Designing a nanobody against a 14-3-3 beta-like protein

The target is tyrosine 3-monooxygenase/tryptophan 5-monooxygenase activation protein, beta polypeptide like, from Euteleostomi: MSESSQKELVQKAKLAEQAERYDDMAEAMKAVTEEGEELTNEERNLLSVAYKNVVGARRSSWRVVSSIEQKADSSEGKQARVKEYREKIEKELKDICNDVLVSLVLGVSSYNKNMNKQLCFC

Our starting nanobody is: QVQLVESGGGMVQPGGSLRLSCAASGFEDYDHYDSWVRRAPGKGPEWVSVINDDGSITSYADSVEGRFTISRDNAKNTLYLQMNSLKPEDTALYYCARMDFSEDEPMAAYWGQGTQVTVSS

Structure prediction before any mutation:
């Protein structure tokens, strides 16, 4: 296990952030958590920023499509298509949330075992 | 003060069932996801299941899919894990966790103190 490999992933995450490529940022920070080492405060912040943006984008899309679905009083094929699209966004949210929870659980659980804390921000 | 309190653990024979509860109090009304995580003796933490705030999105680890069901009762601010067909491998300390997504603050994770589940023949 190489310290330079972990530093390369963190650098990749920072570049992705500057480029506003949050899916890439989240992938890089997920890889950092999979190294198994305790996350630094900087790494926890990068992970949080990445997934907050990735989840936020899908939540925003979900709200828009859900609003369209609620206002549709037509019984034509458009109701089925709007529902299908909302369900696609929900599947993306499910997949992203699994990634987020695994990443935070792995990284935070290691830290919490040593600190015995139940709150994570100050 | 935010608080997550697990309950419902105990001893059960293989093939048995248990229902875990996690009572949440003191949380702001932000979008959030709740999960169950377990730690078996001599092993690291293992994610078990996740549910979003309105219950419309759920997911499970491969090792428990089909046997465990996560649910919530938002009127009681309570998260549940129904565990069926329990195996000795399910023996662990089970934690509930909450992640919330405030627009103005970093993403935060909160943990309960855990409830012990022991499956022994």
């Amino acid at each position: 296990m190489s310290e330079s490999s972990q530093k390369e992933l963190v650098q990749k995450a920072k570049l992705a952030e500057q480029a506003e490529r949050y899916d890439d940022m989240a992938e890089a920070m997920k890889a950092v958590t999979e190294e198994g080492e305790e996350l630094t405060n900087e790494e926890r912040n990068l992970l949080s920023v990445a997934y907050k943006n990735v989840v936020g984008a899908r939540r925003s899309s979900w709200r828009v499509v859900s609003s369209i679905e609620q206002k549709a009083d037509s019984s034509e094929g458009k109701q089925a298509r709007v529902k299908e699209y909302r369900e696609k966004i929900e599947k993306e949210l499910k997949d992203i949330c699994n990634d987020v929870l695994v990443s935070l659980v792995l990284g935070v659980s290691s830290y919490n075992k040593n600190m015995n804390k139940q709150l994570c921000f100050c | 003060q935010v608080q997550l309190v697990e309950s419902g653990g105990g001893m059960v024979q293989p093939g048995g069932s248990l229902r875990l509860s996690c009572a949440a109090s003191g949380f702001e009304d932000y979008d959030h996801y709740d999960s169950w995580v377990r730690r078996a003796p001599g092993k690291g933490p293992e994610w078990v299941s996740v549910i979003n705030d309105d219950g419309s999105i759920t997911s499970y680890a491969d090792s428990v899919e089909g046997r465990f069901t996560i649910s919530r009762d938002n009127a009681k601010n309570t998260l549940y894990l129904q565990m069926n067909s329990l195996k000795p491998e399910d023996t662990a300390l089970y934690y509930c966790a909450r992640m919330d997504f405030s627009e103005d603050e970093p993403m935060a994770a909160y943990w309960g103190q855990g409830t012990q589940v022991t499956v022994s023949s």

Every structure and outcome here is a model's prediction, and none comes from an experiment.

1. We begin in the binder's CDR3, numbering sequentially along each chain, and change proline 106 to asparagine, methionine 107 to isoleucine and alanine 108 to threonine. Predicted binding is essentially unchanged. Neither this mutant nor the starting nanobody settles reliably on the target, so we have no contacts to compare. The starting design remains the incumbent, the best so far and the one we build on.

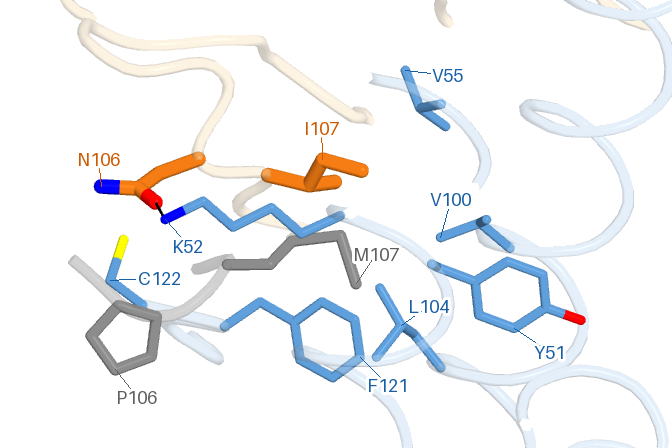
Methionine 107 to isoleucine and proline 106 to asparagine, with old side chains in gray, new ones in orange, and target residues including Lys52, Val55 and Phe121 in blue. Dashes in these pictures mark polar contacts in a single prediction; the description keeps to bonds found in a majority of the models.

2. Now take proline 106 to asparagine alone. This mutant ranks far higher and becomes the incumbent. A credible complex appears, with the binder's Asn106 resting against target Cys122. Proline restricts the backbone, so replacing it may let CDR3 adopt a shape that fits. The other changes in the first mutant evidently masked this benefit, though the contacts cannot tell us how.

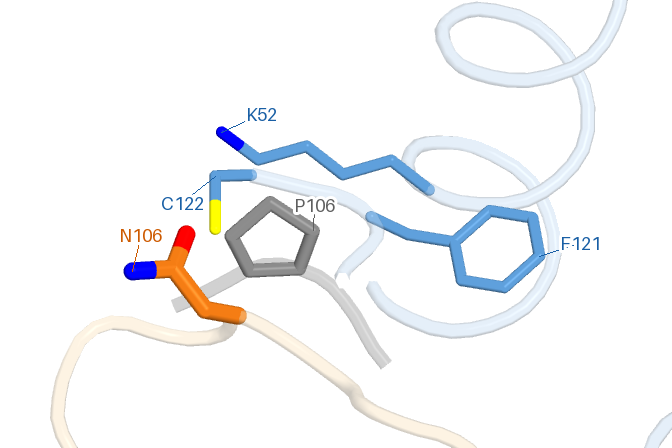
Proline 106 to asparagine, with the old binder laid onto the new pose beside target Lys52, Phe121 and Cys122.

3. We change isoleucine 57 to aspartate in CDR2 and methionine 107 to isoleucine in CDR3. Predicted binding is improved, and both changes carry forward. The binder's Ile57 lay against target Glu90 and Lys94; Asp57 stays against the lysine and forms a salt bridge with it, despite the nearby negative charge of Glu90. The binder's Ile107 does what methionine did, touching target Tyr51, Val55 and Phe121 and sharing a backbone hydrogen bond with Phe121. The salt bridge is a tempting explanation, but we cannot separate the two changes.

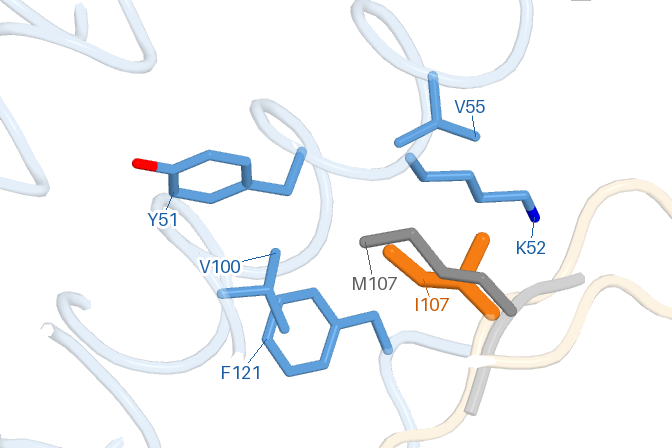
Methionine 107 to isoleucine, near target Tyr51, Val55 and Phe121.

4. Changing alanine 109 to proline, in CDR3, gives a poorer predicted binder. The alanine's backbone was hydrogen-bonded to that of target Leu119, in a strand. Proline touches target Leu104 but loses that bond, and the binder's Trp111 also loses its backbone bond and packing with target Lys117. Proline has no amide hydrogen to donate, so it probably disrupts the pairing along this strand.

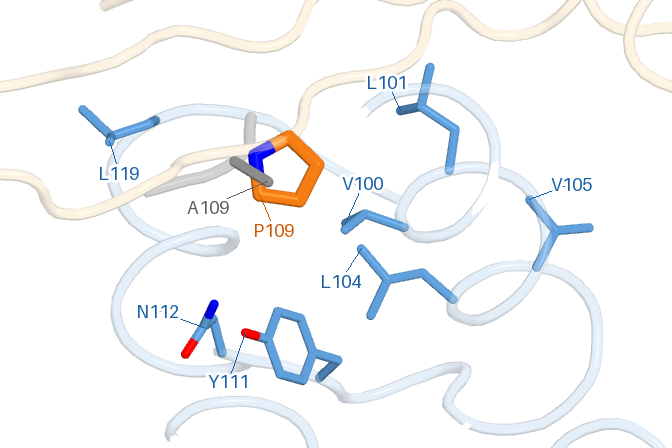
Alanine 109 to proline, among target Leu101, Leu104 and Leu119.

5. Next door in CDR3, we change tyrosine 110 to asparagine. The mutant ranks about level with the incumbent, which we keep. The tyrosine lay against target Gln118, and asparagine preserves that contact while adding a hydrogen bond. The aromatic ring thus seems dispensable, and the new bond may do little more than replace bonds to water.

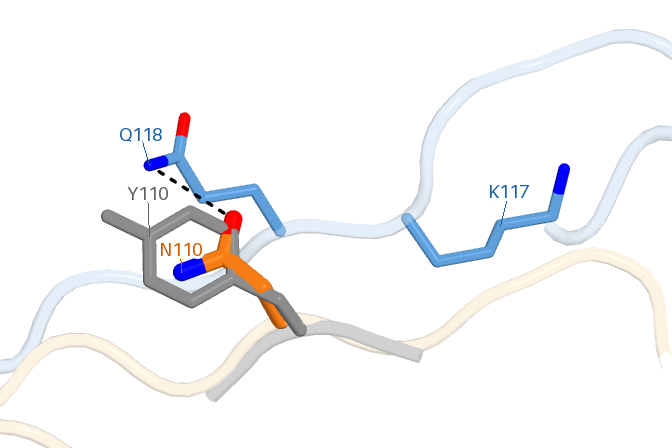
Tyrosine 110 to asparagine, beside target Lys117 and Gln118.

6. What about isoleucine 107 to aspartate? This is expected to be a much weaker binder. Aspartate keeps the contact and backbone bond with target Phe121 and gains a salt bridge to target Arg59, but it gives up the packing against target Tyr51 and Val55. Farther off, the binder's Asp57 no longer lies against target Lys94. The likely lesson is that a salt bridge cannot pay for putting a charge in this largely nonpolar patch.

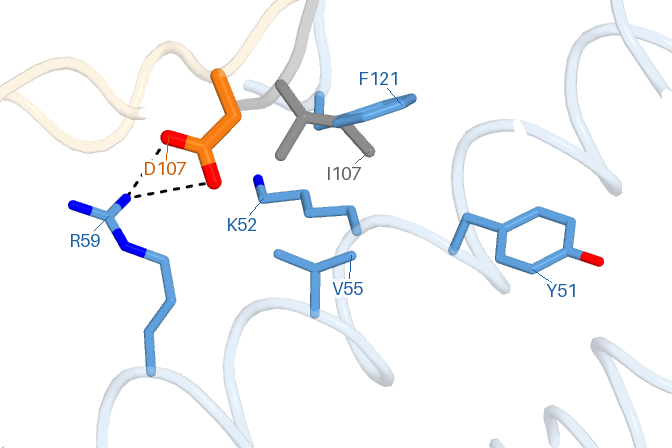
Isoleucine 107 to aspartate, with target Tyr51, Val55, Arg59 and Phe121.

7. Here we change aspartate 31 to tyrosine in CDR1, with arginine 98 to tryptophan and alanine 109 to serine in CDR3. Predicted binding is sharply reduced, and the nanobody can no longer be placed with confidence. In the incumbent, Asp31 forms a salt bridge to target Arg59, Arg98 only grazes target Leu101, and Ala109 bonds to the backbone of target Leu119. Losing the charge pair or adding bulky rings could each hurt, but we cannot assign the blame.

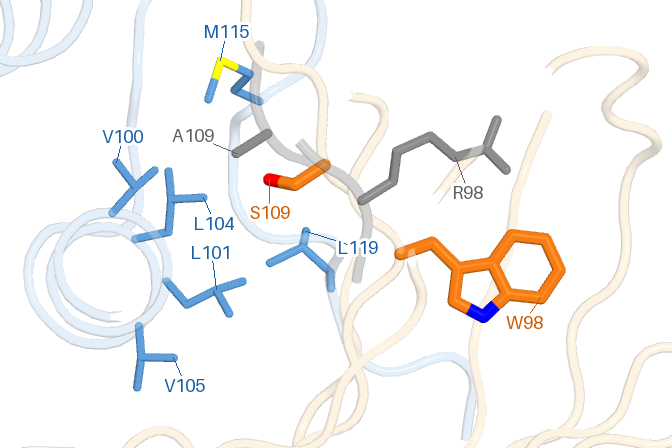
Alanine 109 to serine and arginine 98 to tryptophan, with target Leu101, Leu104 and Leu119.

8. Within CDR3, we change glutamate 105 to aspartate, isoleucine 107 to valine and alanine 108 to threonine. The result is a better predicted binder and our new incumbent. The binder's Glu105 merely brushed target Lys52, whereas the shorter Asp105 forms salt bridges with Arg59 and Arg63 on a target helix. Val107 lets go of target Tyr51 but keeps Val55, Phe121 and the backbone bond. Thr108 sits against target Cys120, which alanine scarcely reached. Better charge placement and fuller packing may both contribute, though neither is tested alone.

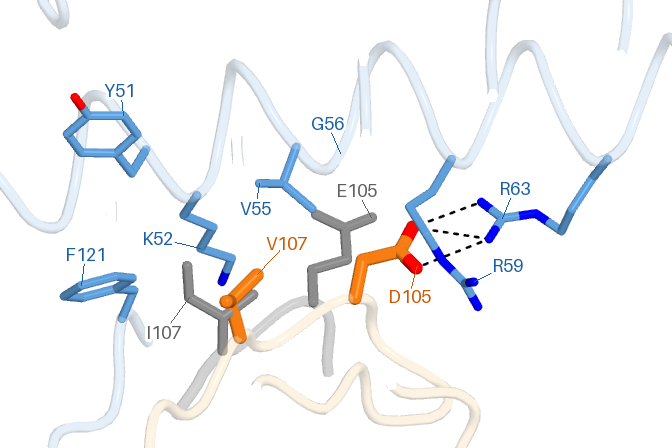
Isoleucine 107 to valine and glutamate 105 to aspartate, near target Val55, Arg59, Arg63 and Phe121.

9. This mutant spans the three loops: aspartate 31 to glutamate, aspartate 57 to tyrosine and valine 107 to isoleucine. It ranks far lower. The binder's Glu31 keeps the salt bridge to target Arg59 without the close packing, and its Tyr57 touches target Lys94 but cannot pair with the charge. The binder's Ser59 also loses its hydrogen bond to that lysine. Ile107 lacks the backbone bond to target Phe121, although it made that bond in an earlier incumbent, so isoleucine itself need not be the problem.

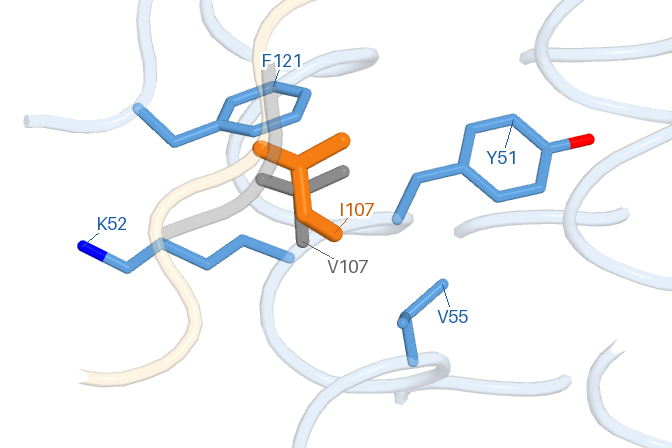
Valine 107 to isoleucine, beside target Tyr51, Val55 and Phe121.

10. With the single change of aspartate 105 to tryptophan, predicted binding is greatly reduced, and no dependable complex emerges. The aspartate paired with target Arg59 and Arg63, and a large neutral ring cannot make those salt bridges. Earlier incumbents docked with a glutamate that did not make them either, so tryptophan's bulk or the loss of negative charge probably matters beyond the bridges themselves.

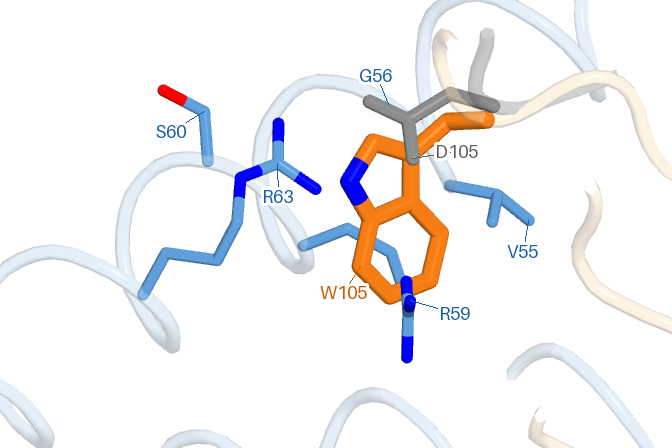
Aspartate 105 to tryptophan, with the mutant laid onto the earlier design's pose near target Arg59 and Arg63.

11. We now pair valine 50 to serine, in CDR2, with asparagine 106 to tryptophan. The mutant is a much poorer predicted binder. The binder's position 50 trades packing against target Lys94 for a hydrogen bond to target Asn98. Its Trp106 reaches target Cys120 as well as Cys122, but sacrifices the hydrogen bond that asparagine made to target Lys52. The salt bridge from binder Asp31 to target Arg59 also disappears. The new contacts apparently fail to replace the old, and either change could be responsible.

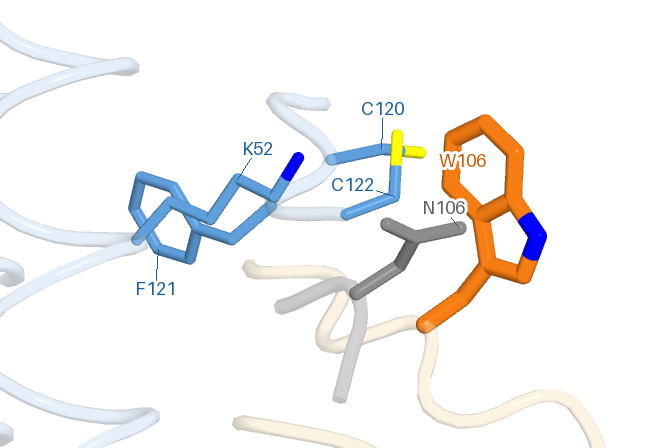
Asparagine 106 to tryptophan, with target Lys52, Cys120 and Cys122.

12. Consider serine 35 to asparagine in CDR1, with alanine 97 to tyrosine and valine 107 to methionine in CDR3. This combination ranks far lower, and its placement on the target is uncertain. In the incumbent, Ala97 lies against target Leu101 and Ser35 just reaches it, so enlarging both may crowd that leucine. Methionine at binder position 107 has already fitted against target Val55 and Phe121, as valine does, which makes it a less obvious suspect.

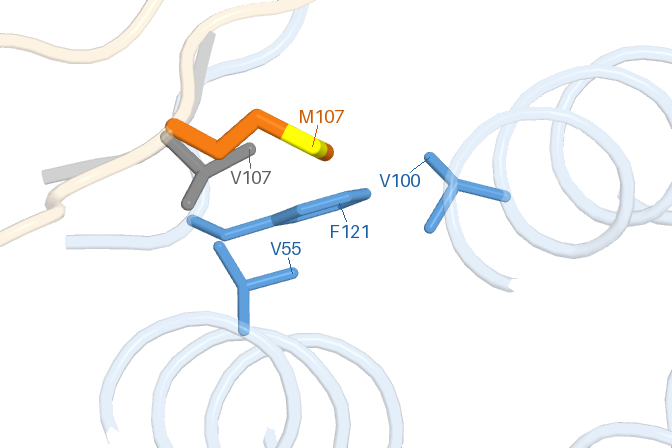
Valine 107 to methionine, with the mutant laid onto the earlier design's pose beside target Val55, Val100 and Phe121.

13. We return to aspartate 57 to tyrosine, this time by itself. It is expected to be a far weaker binder, and it has no convincing docked arrangement. The change removes the charge that paired with target Lys94 and could account for much of the ninth mutant's decline. Since an earlier incumbent docked with uncharged isoleucine here, the size of the ring may add to the cost.

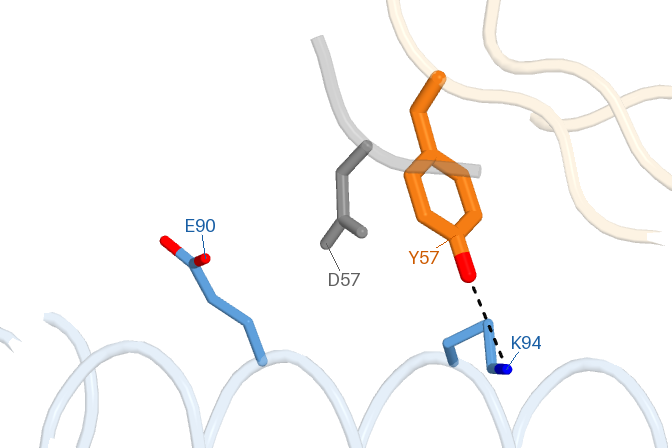
Aspartate 57 to tyrosine, with target Glu90 and Lys94.

14. Back in CDR3, we change methionine 99 to isoleucine, valine 107 to alanine and threonine 108 to glycine. Predicted binding is strongly reduced. The binder's Ile99 keeps target Cys97 and Val100 and adds Leu101. However, its Ala107 no longer reaches target Val55, its Gly108 hardly meets target Cys120, and its Asn106 loses the hydrogen bond to target Lys52. Thinner packing and a more flexible loop are plausible causes, though the changes are not separated.

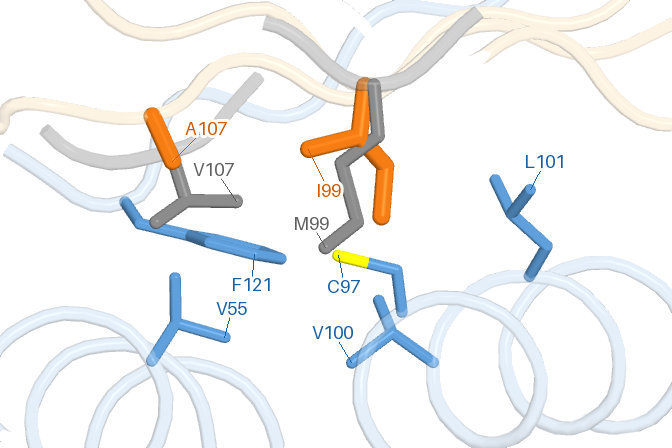
Valine 107 to alanine and methionine 99 to isoleucine, among target Val55, Cys97, Val100, Leu101 and Phe121.

15. We change threonine 108 to serine and alanine 109 to tyrosine. The mutant ranks far below the incumbent. Serine makes only glancing contact with target Cys120, where threonine packed. Tyrosine retains the backbone bond to target Leu119 and presses against target Val100, Leu101 and Phe121. Meanwhile, binder Met99 loses target Val100 and binder Val107 loses its packing with target Phe121, which suggests that the ring gains its contacts by displacing its neighbors.

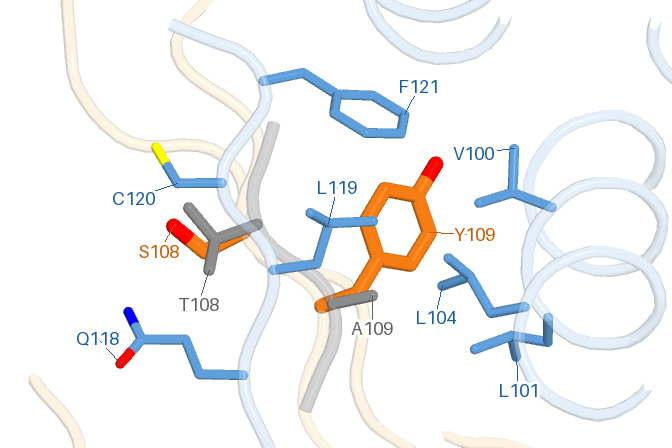
Alanine 109 to tyrosine and threonine 108 to serine, near target Val100, Leu119, Cys120 and Phe121.

The best design overall is therefore the eighth mutant: QVQLVESGGGMVQPGGSLRLSCAASGFEDYDHYDSWVRRAPGKGPEWVSVINDDGSDTSYADSVEGRFTISRDNAKNTLYLQMNSLKPEDTALYYCARMDFSEDDNVTAYWGQGTQVTVSS

It differs from the start by carrying Asp57, Asp105, Asn106, Val107 and Thr108. It is a far better predicted binder than the starting nanobody, although confidence in its modelled interface is only moderate.

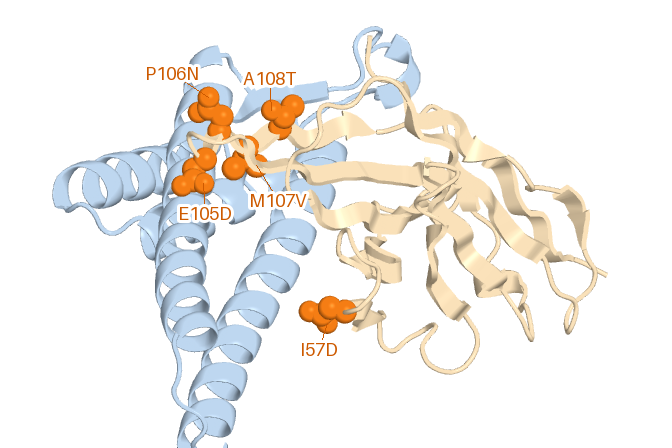
The whole final complex, with the target in pale blue, the binder in pale orange, and side chains that differ from the start as orange spheres.

So what does this target want? The predictions favor a binder that runs alongside its strand, with the backbones of binder Val107, Ala109 and Trp111 bonded to target Phe121, Leu119 and Lys117, respectively. The clearest single gain comes from asparagine in place of proline at binder position 106. Beside it, the predictions favor a medium-sized nonpolar residue at 107 and, less certainly, threonine at 108 and alanine at 109. Position 110 accepts either tyrosine or asparagine.

Against the helices, they favor aspartates at binder positions 31 and 105 for target Arg59, with Asp105 also reaching Arg63, and at 57 for target Lys94. The binder's Tyr33, Val50, Ala97, Met99 and Phe101 supply packing, helped by framework Pro45 and Trp47, though none of these is tested alone.

The predictions argue against proline at binder positions 106 and 109, aspartate at 107, and large aromatic rings at 57 and 105. Combined changes also counsel against bulk at 97 or 109 and against trimming 107 and 108 together. On this surface, a new contact has to be weighed against the contacts it displaces.